# Reshaping a nanobody against a fungal LAMTOR5

The starting design was a 112-residue nanobody with no dependable modelled position on its target, late endosomal/lysosomal adaptor and MAPK and MTOR activator 5 (LAMTOR5) from Neocallimastigaceae. All structures and binding effects here were inferred by computation, not observed.

Target, possibly a single domain: MENQFENTIQKYSSMEDVKGILVTDNNGLCLGCKGTINSNKAAYVSSLVNRAQSISLDNSKPTISIETDNTNFLISSENEIMVALAKQKMNN

Starting nanobody: EVQLVESGGGLVQAGGSLRLSCVASGIGANLYLAAWYRQPPGNERDWVATIVSTLTFYADSVKGRFTVSRDNAKNTLYLQMNSLEPEDTATYYCWDLRRQIWGQGTLVTVSS

Here is the predicted structure of the unmutated complex.
């Protein structure tokens, strides 16, 4: 049985332009990080997901996309696990 | 019902190695999203290592010494522990991230 969250992480983590990944729990505990995202971002990631979920009128957990000039972040969650992926923007 | 059973713990001298196993059983059991935690005597459970799909992550205290891996055919998660230190003494737990369940733990004692 495939997990949709697991499939999303596997797909994006293998992309060449993804240069950072952070895994955290609902309380902001860093369960792993690599590349351009360091562990001190874990609490911010969990806070963003929790606040964004409060906007939702149902139990669905949002996917959050944050675009900056140099980096796009994709944050996805399942249960109490949250994964942030940092995609390096190319010169356009 | 999914169950996790750890094994491979024991007594080892500092500088030695151990390999822990965590076997998942039950309908739908897998360890694609799993972690190792440890609980030193008299302390809280501490995170040790995570595997998410093919990605692995380690606590700073174990980086370079411990390696997590998974054998999908056997539904088994491994923790290879090298260069063990007395501070690694703890009960080690397997945790299924997706299902939020724990194994019963396996004791590792590292003597100086």
């Amino acid at each position: 049985m495939e997990n949709q969250f697991e499939n999303t992480i596997q797909k994006y983590s293998s992309m060449e332009d993804v240069k950072g990944i952070l895994v955290t729990d609902n309380n902001g505990l860093c369960l792993g990080c690599k590349g351009t995202i360091n562990s001190n971002k874990a609490a911010y990631v969990s806070s963003l997901v929790n606040r964004a979920q409060s906007i939702s009128l149902d139990n669905s957990k949002p996917t959050i996309s944050i675009e900056t000039d140099n980096t796009n972040f994709l944050i996805s969650s399942e249960n109490e696990i949250m994964v942030a992926l940092a995609k390096q923007k190319m010169n356009n | 019902e999914v169950q996790l059973v750890e094994s491979g713990g024991g007594l080892v001298q500092a500088g030695g190695s151990l390999r822990l196993s965590c076997v998942a059983s039950g309908i739908g059991a897998n360890l694609y999203l799993a972690a190792w935690y440890r609980q030193p005597p008299g302390n809280e459970r501490d995170w040790v290592a995570t595997i998410v799909s093919t990605l692995t992550f380690y606590a700073d205290s174990v980086k370079g010494r411990f390696t997590v891996s998974r054998d999908n055919a056997k539904n088994t998660l491994y923790l290879q522990m090298n260069s063990l230190e007395p501070e690694d003494t703890a009960t080690y737990y397997c945790w299924d991230l997706r299902r939020q369940i724990w194994g019963q733990g396996t004791l590792v004692t590292v003597s100086s």

Numbering runs sequentially along each chain, without an antibody scheme. A script chose the replacements, applying each round's to the best design so far.

## Round 1: Phe57Met and Gln100Asn

Without a settled pose, neither Phe57 in the binder's CDR2 loop nor Gln100 in CDR3 had identifiable partners. Introducing Phe57Met and Gln100Asn gave a large improvement in predicted binding, and both were kept. Met57 lay against target strand residues Ile21, Val23, Gly32, Cys33 and Lys34, while Asn100 made no lasting contact. That points to the flexible methionine, though neither replacement was tested alone.

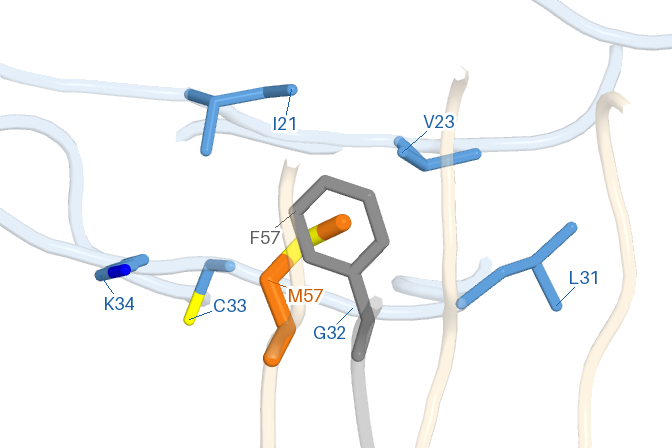
Phe57Met near target Ile21, Val23 and Leu31 to Lys34, with the old side chain gray, the new one orange and target residues blue. Each close-up shows one of several predicted models, with close polar atoms joined by dashes; some don't hold up in repeat predictions, and the text doesn't count them.

## Round 2: Val52Leu

Val52, in CDR2, rested on target Ile21. Per the model, Val52Leu probably impaired recognition severely, and it was dropped. No reliable pose remained, perhaps because the longer leucine crowded a close fit.

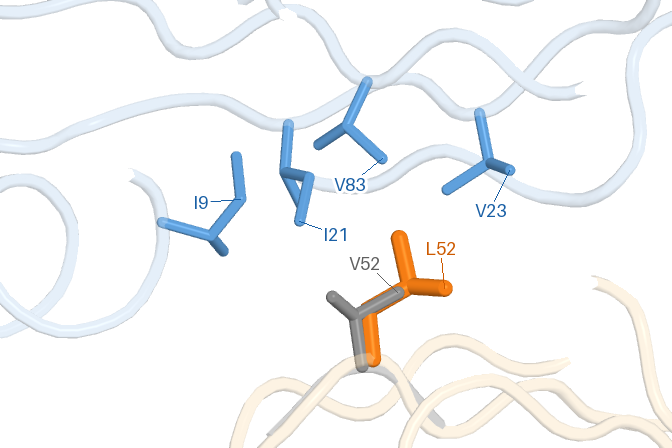
Val52Leu overlaid on the earlier pose, near target Ile9, Ile21, Val23 and Val83.

## Round 3: Leu33Phe

Leu33, in CDR1, touched target Phe5 and Ile81. Leu33Phe made for a worse predicted binder and was discarded. The ring met target Phe5, Glu6 and Ile9 but left Ile81, and the binder's Tyr32 lost its hold on Glu6. The added bulk may have displaced that neighbor.

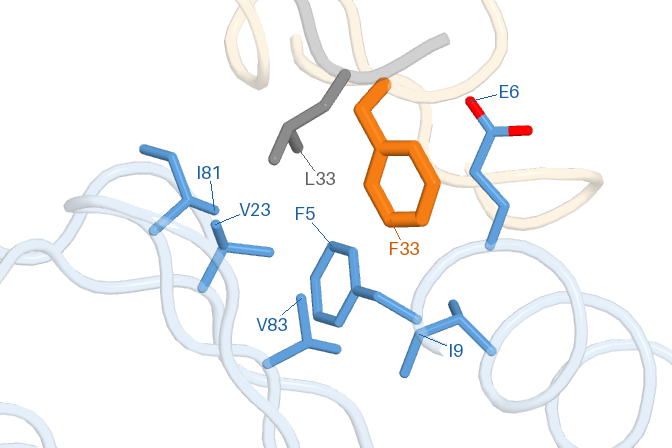
Leu33Phe near target Phe5, Glu6, Ile9 and Ile81.

## Round 4: Met57Asn and Trp95Arg

Met57 covered the target's strands, and Trp95 in CDR3 leaned on target Leu31. The Met57Asn and Trp95Arg variant was expected to bind far less tightly and was set aside. It had no convincing pose. Both replacements put polar groups against greasy surface, so either could have been responsible.

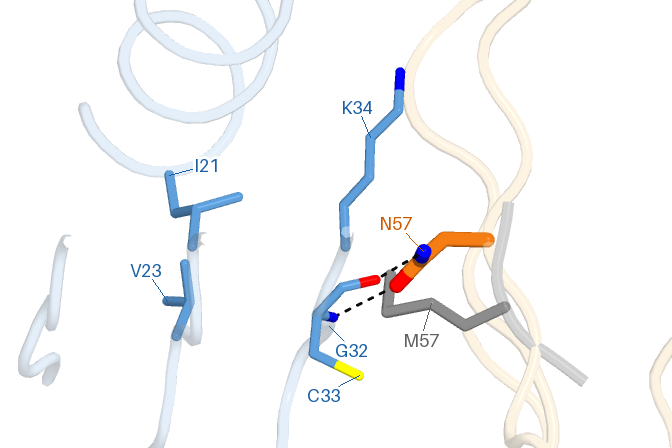
Met57Asn near target Ile21, Val23 and Gly32 to Lys34.

## Round 5: Tyr32Phe

Tyr32, in CDR1, touched target Glu6 and hydrogen-bonded to its backbone. Carrying Tyr32Phe, the nanobody was predicted to be a stronger binder, and it became the best design so far. The hydrogen bond disappeared, but Phe32 lay along Phe5, Glu6 and Ile9 of the target's helix. Shedding the hydroxyl apparently let the ring settle onto nonpolar surface.

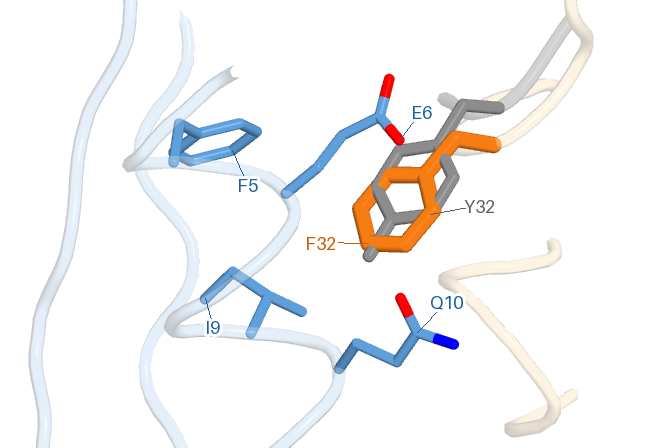
Tyr32Phe near target Phe5, Glu6, Ile9 and Gln10.

## Round 6: Val52Leu

With Phe32 in place, the binder's Val52 touched target Val83 as well as Ile21. After Val52Leu, the complex was expected to form far less readily, so valine stayed. The pose again became uncertain, reinforcing the idea that space here is limited.

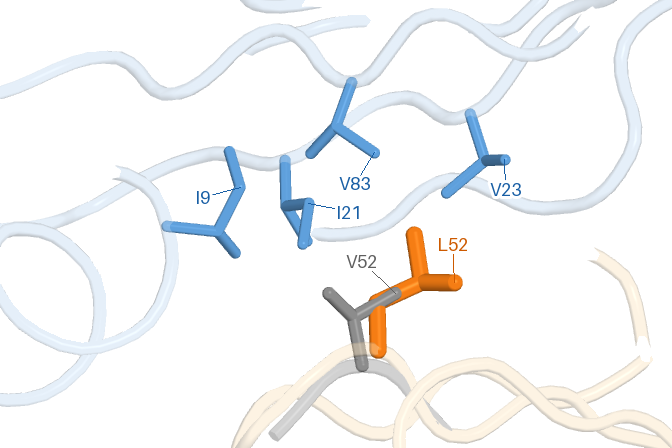
Val52Leu superimposed on the earlier pose, beside target Ile9, Ile21, Val23 and Val83.

## Round 7: Met57Leu

The binder's Met57 spanned target Ile21, Val23 and Gly32 to Lys34. Introducing Met57Leu brought a decline in predicted binding, and methionine was retained. Leucine missed Val23, and the binder's framework residue Trp47 lost its hydrogen bond to the backbone of target Leu31. A shorter, branched chain probably could not match methionine's reach.

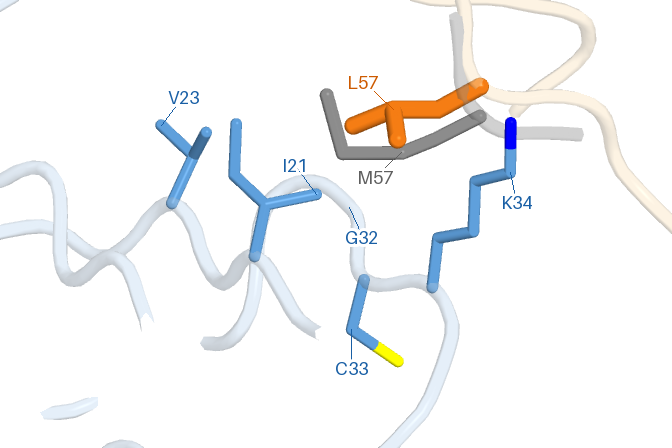
Met57Leu near target Ile21, Val23 and Gly32 to Lys34.

## Round 8: Leu33Ala and Leu97Tyr

Leu33 touched target Phe5 and Ile81, while Leu97 in CDR3 touched target Leu31 and Ile81. Per the model, Leu33Ala with Leu97Tyr probably damaged recognition badly, and neither was kept. The binder could no longer be placed reliably. Alanine may have left a gap, or tyrosine may have been too large.

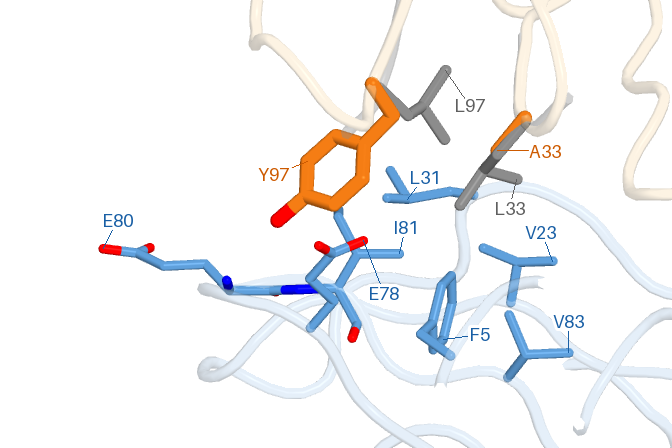
Leu33Ala and Leu97Tyr overlaid on the earlier pose, near target Phe5, Leu31 and Ile81.

## Round 9: Arg98Tyr

Arg98, in CDR3, lay against target Phe5 and Glu6, formed salt bridges with Glu6 and Glu78, and hydrogen-bonded through its backbone to Asn79. Arg98Tyr made for a poorer binder in the prediction and was rejected. Tyrosine hydrogen-bonded to target Asn3 and touched Phe5, Glu78 and Asn79, but the salt bridges vanished, as did the binder's Trp47 hydrogen bond. A neutral ring seemed a poor substitute between acidic residues.

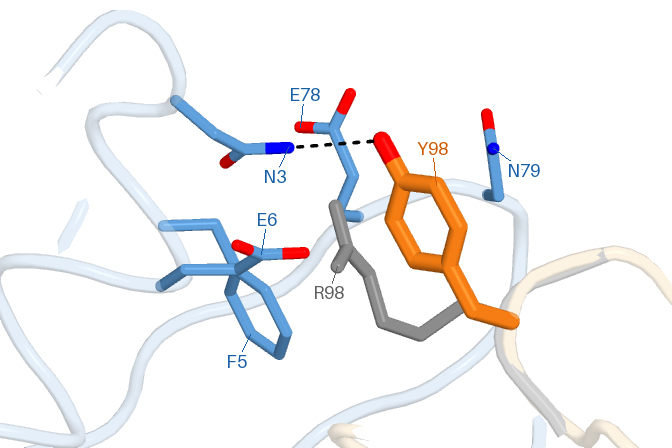
Arg98Tyr near target Asn3, Phe5, Glu6, Glu78 and Asn79.

## Round 10: Phe32Ile and Arg98Leu

The binder's Phe32 covered target Phe5, Glu6 and Ile9, and Arg98 paired with the target's glutamates. The Phe32Ile and Arg98Leu variant was expected to bind much less tightly and went no further. Ile32 reached only target Gln10, which the binder's Ser53 now also touched. Leu98 kept the backbone bond to target Asn79 but could form no salt bridges. Both losses plausibly mattered.

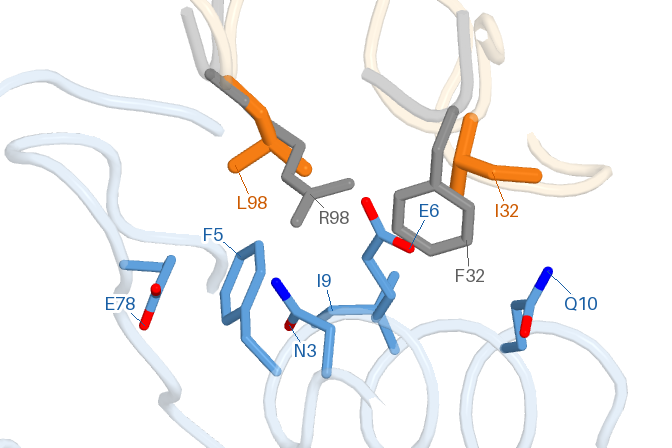
Phe32Ile and Arg98Leu near target Phe5, Glu6, Ile9, Gln10 and Glu78.

## Round 11: Met57Phe and Arg98Leu

The binder's Met57 reached target Val23 and its neighbors, while Arg98 bridged target Glu6 and Glu78. Carrying Met57Phe and Arg98Leu, the design was probably a far weaker binder, and the pair was dropped. The restored Phe57 missed Val23, as leucine had. Leu98 added contact with target Ile81, which apparently could not offset the combined loss of reach and charge.

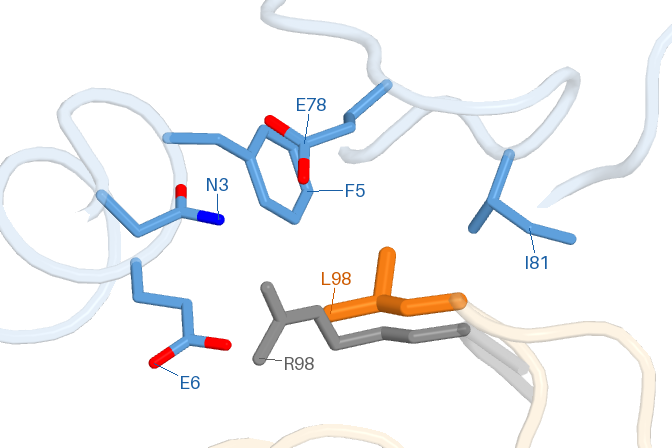
Arg98Leu near target Phe5, Glu6, Glu78 and Ile81.

## Round 12: Phe32Leu and Arg98Tyr

The binder's Phe32 and Arg98 both touched target Phe5 and Glu6. With Phe32Leu and Arg98Tyr, the complex was predicted to form much less readily, and neither was adopted. The pose shifted, putting Leu32 against target Glu78 and Tyr98 against Phe5 and Ile81. The binder's Leu33, Trp47 and Met57 also lost contacts. Arg98Tyr alone had cost less, suggesting that the Phe32 ring helped hold the orientation.

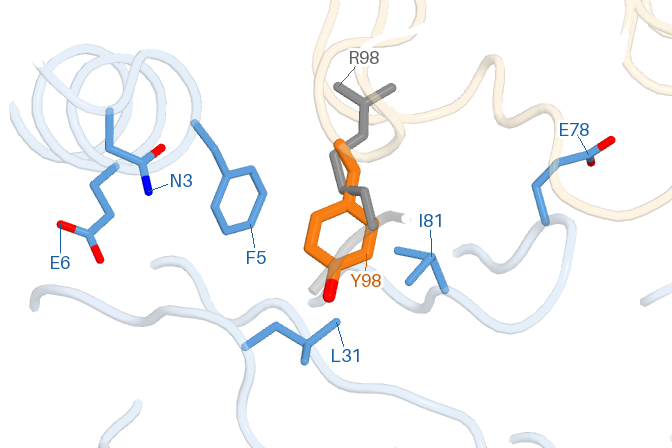
Arg98Tyr near target Phe5, Glu6, Glu78 and Ile81.

## Round 13: Ser53Lys

Ser53, in CDR2, hydrogen-bonded to Ser13 on the target's helix. Introducing Ser53Lys lowered predicted binding, so serine remained. Lysine touched target Gln10 instead, and the binder's Arg98 lost its backbone bond to target Asn79. The long chain was probably ill suited to a short-range polar contact.

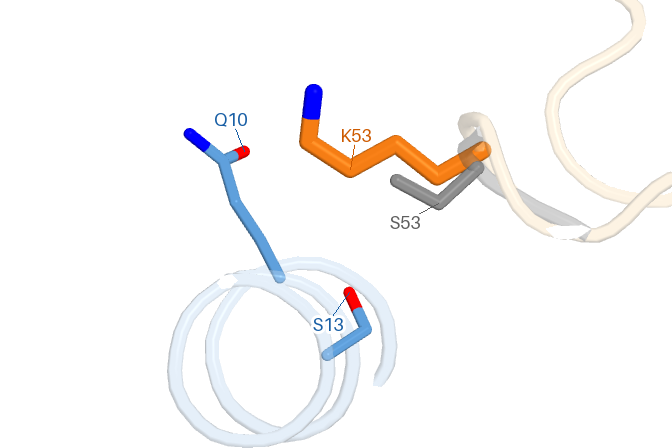
Ser53Lys near target Gln10 and Ser13.

## Round 14: Phe32Val

The binder's Phe32 lay across target Phe5, Glu6 and Ile9. Per the model, Phe32Val probably impaired recognition greatly, and it was discarded. Valine touched target Glu6 and Gln10 but neither hydrophobic partner, and the binder's Arg98 no longer nestled against Glu6. Being nonpolar seemed insufficient without the ring's breadth.

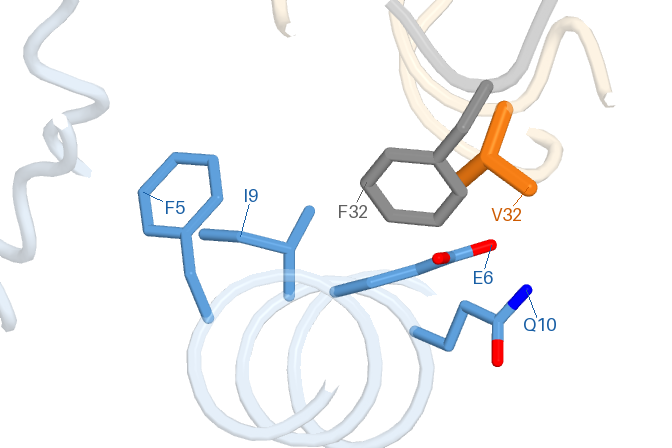
Phe32Val near target Phe5, Glu6, Ile9 and Gln10.

## Round 15: Met57Ser and Leu97Gln

The binder's Met57 lay over the strands around target Val23, and Leu97 touched target Leu31 and Ile81. Met57Ser with Leu97Gln made for a much worse predicted binder and was set aside. No trustworthy pose emerged. Polar side chains likely served these hydrophobic patches poorly, though their effects could not be separated.

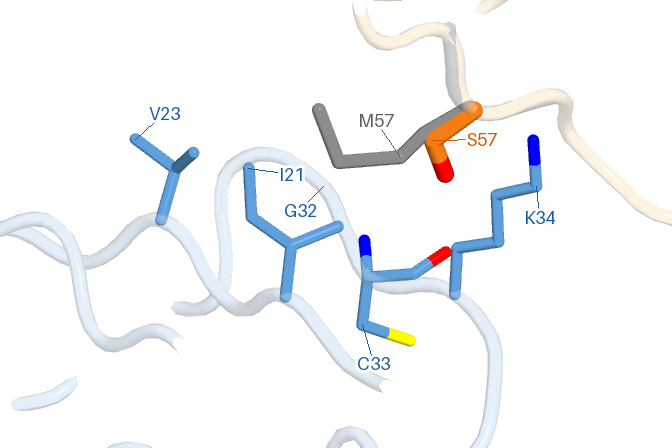
Met57Ser overlaid on the earlier pose, near target Ile21, Val23 and Gly32 to Lys34.

## Round 16: Ser53Tyr and Arg98Asp

The binder's Ser53 bonded to target Ser13, and Arg98 to target Glu6 and Glu78. The Ser53Tyr and Arg98Asp variant was expected to bind far more loosely and was rejected. It lacked a settled pose. Aspartate would likely repel the glutamates, and tyrosine may have crowded the helix.

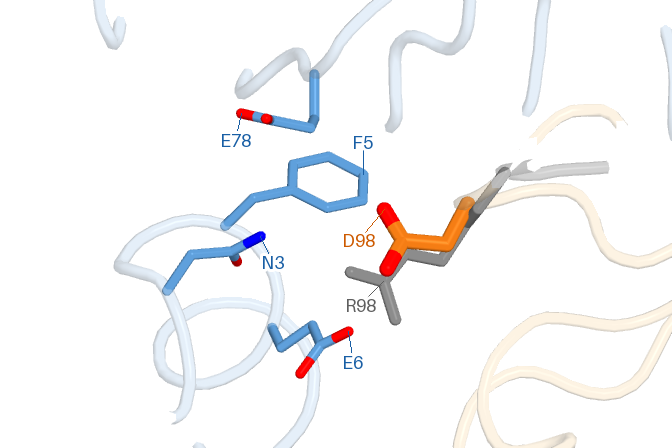
Arg98Asp near target Asn3, Phe5, Glu6 and Glu78.

## Round 17: Leu97Phe and Arg98Thr

The binder's Leu97 touched target Leu31 and Ile81, next to Arg98 and its salt bridges. Carrying Leu97Phe and Arg98Thr, the nanobody was probably a much weaker binder, and both were dropped. Phe97 extended to target Val23, while the binder's Met57 lost Val23 and Leu33 lost Ile81, hinting at crowding. Thr98 hydrogen-bonded to target Glu6 and the binder's Arg99 formed a salt bridge there, but the bridge to Glu78 was not replaced.

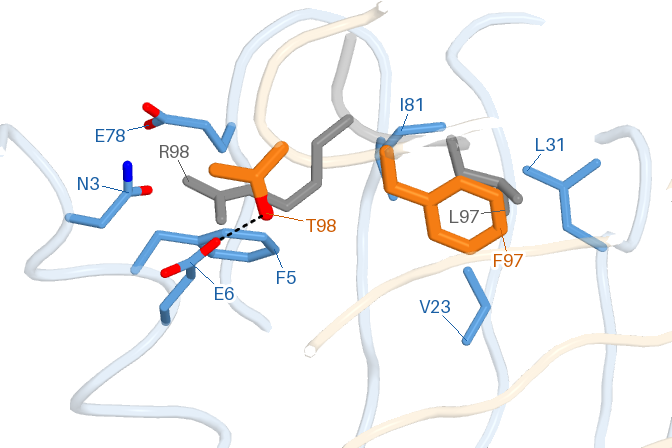
Leu97Phe and Arg98Thr near target Glu6, Val23, Leu31, Glu78 and Ile81.

## Round 18: Leu97Pro

The binder's Leu97 sat against target Leu31 and Ile81. With Leu97Pro, the complex was predicted to form more readily, and the replacement was kept. Proline touched only Ile81, while the binder's Leu33 lost that residue and Met57 lost target Lys34. In exchange, Val52 reached target Ile9 and Arg98 pressed against target Glu78 and Ile81. Compact, rigid proline may have shaped CDR3 to seat the arginine more closely.

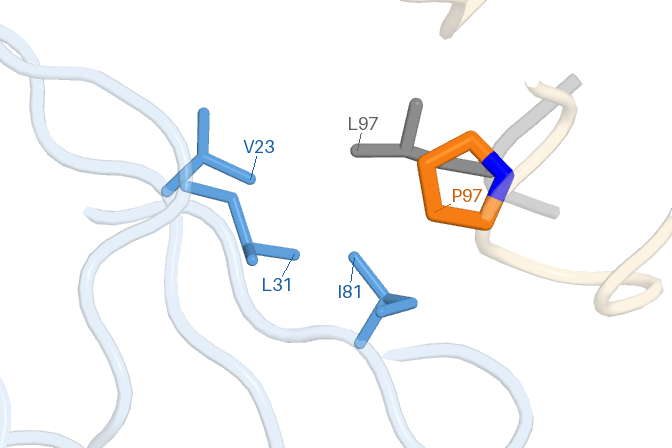
Leu97Pro near target Val23, Leu31 and Ile81.

## The final design

The best design overall carried Tyr32Phe, Phe57Met, Leu97Pro and Gln100Asn. Its predicted binding was far better than the start's, although the modelled interface was only moderately certain.

Final nanobody: EVQLVESGGGLVQAGGSLRLSCVASGIGANLFLAAWYRQPPGNERDWVATIVSTLTMYADSVKGRFTVSRDNAKNTLYLQMNSLEPEDTATYYCWDPRRNIWGQGTLVTVSS

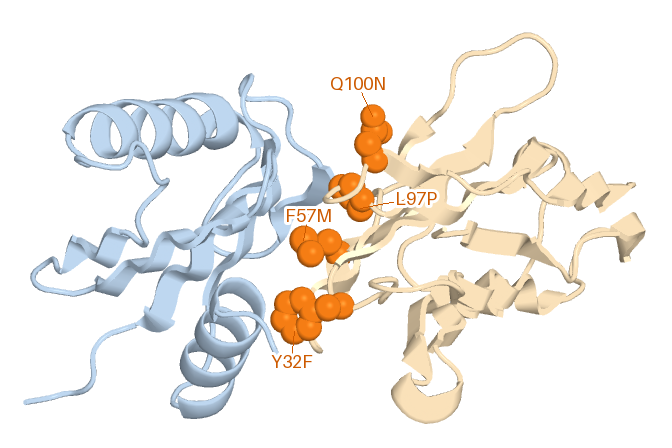
The final complex, with the target pale blue, the binder pale orange and side chains that differ from the start as orange spheres.

## What this target wants from a binder

The predictions favor closely fitted nonpolar side chains across the target's helix and strands. At binder position 32, phenylalanine suited target Phe5 and Ile9 better than tyrosine or valine. At 57, methionine reached target Val23 where leucine and phenylalanine did not. Valine at 52 and leucine at 33 both outperformed larger alternatives, and proline beat leucine at 97, beside target Ile81.

Around that core, they favor arginine at binder position 98, between target Glu6 and Glu78, and serine over lysine at 53. The final model also had binder Trp47 and Thr50 hydrogen-bonding to the backbone of target Leu31, with Trp95 resting on that residue, though none was tested alone.

The predictions argue against extra bulk at binder positions 33 and 52, losing the ring at 32, and removing the positive charge at 98. Polar residues at 57, 95 and 97 also look risky, though they were tried only in pairs.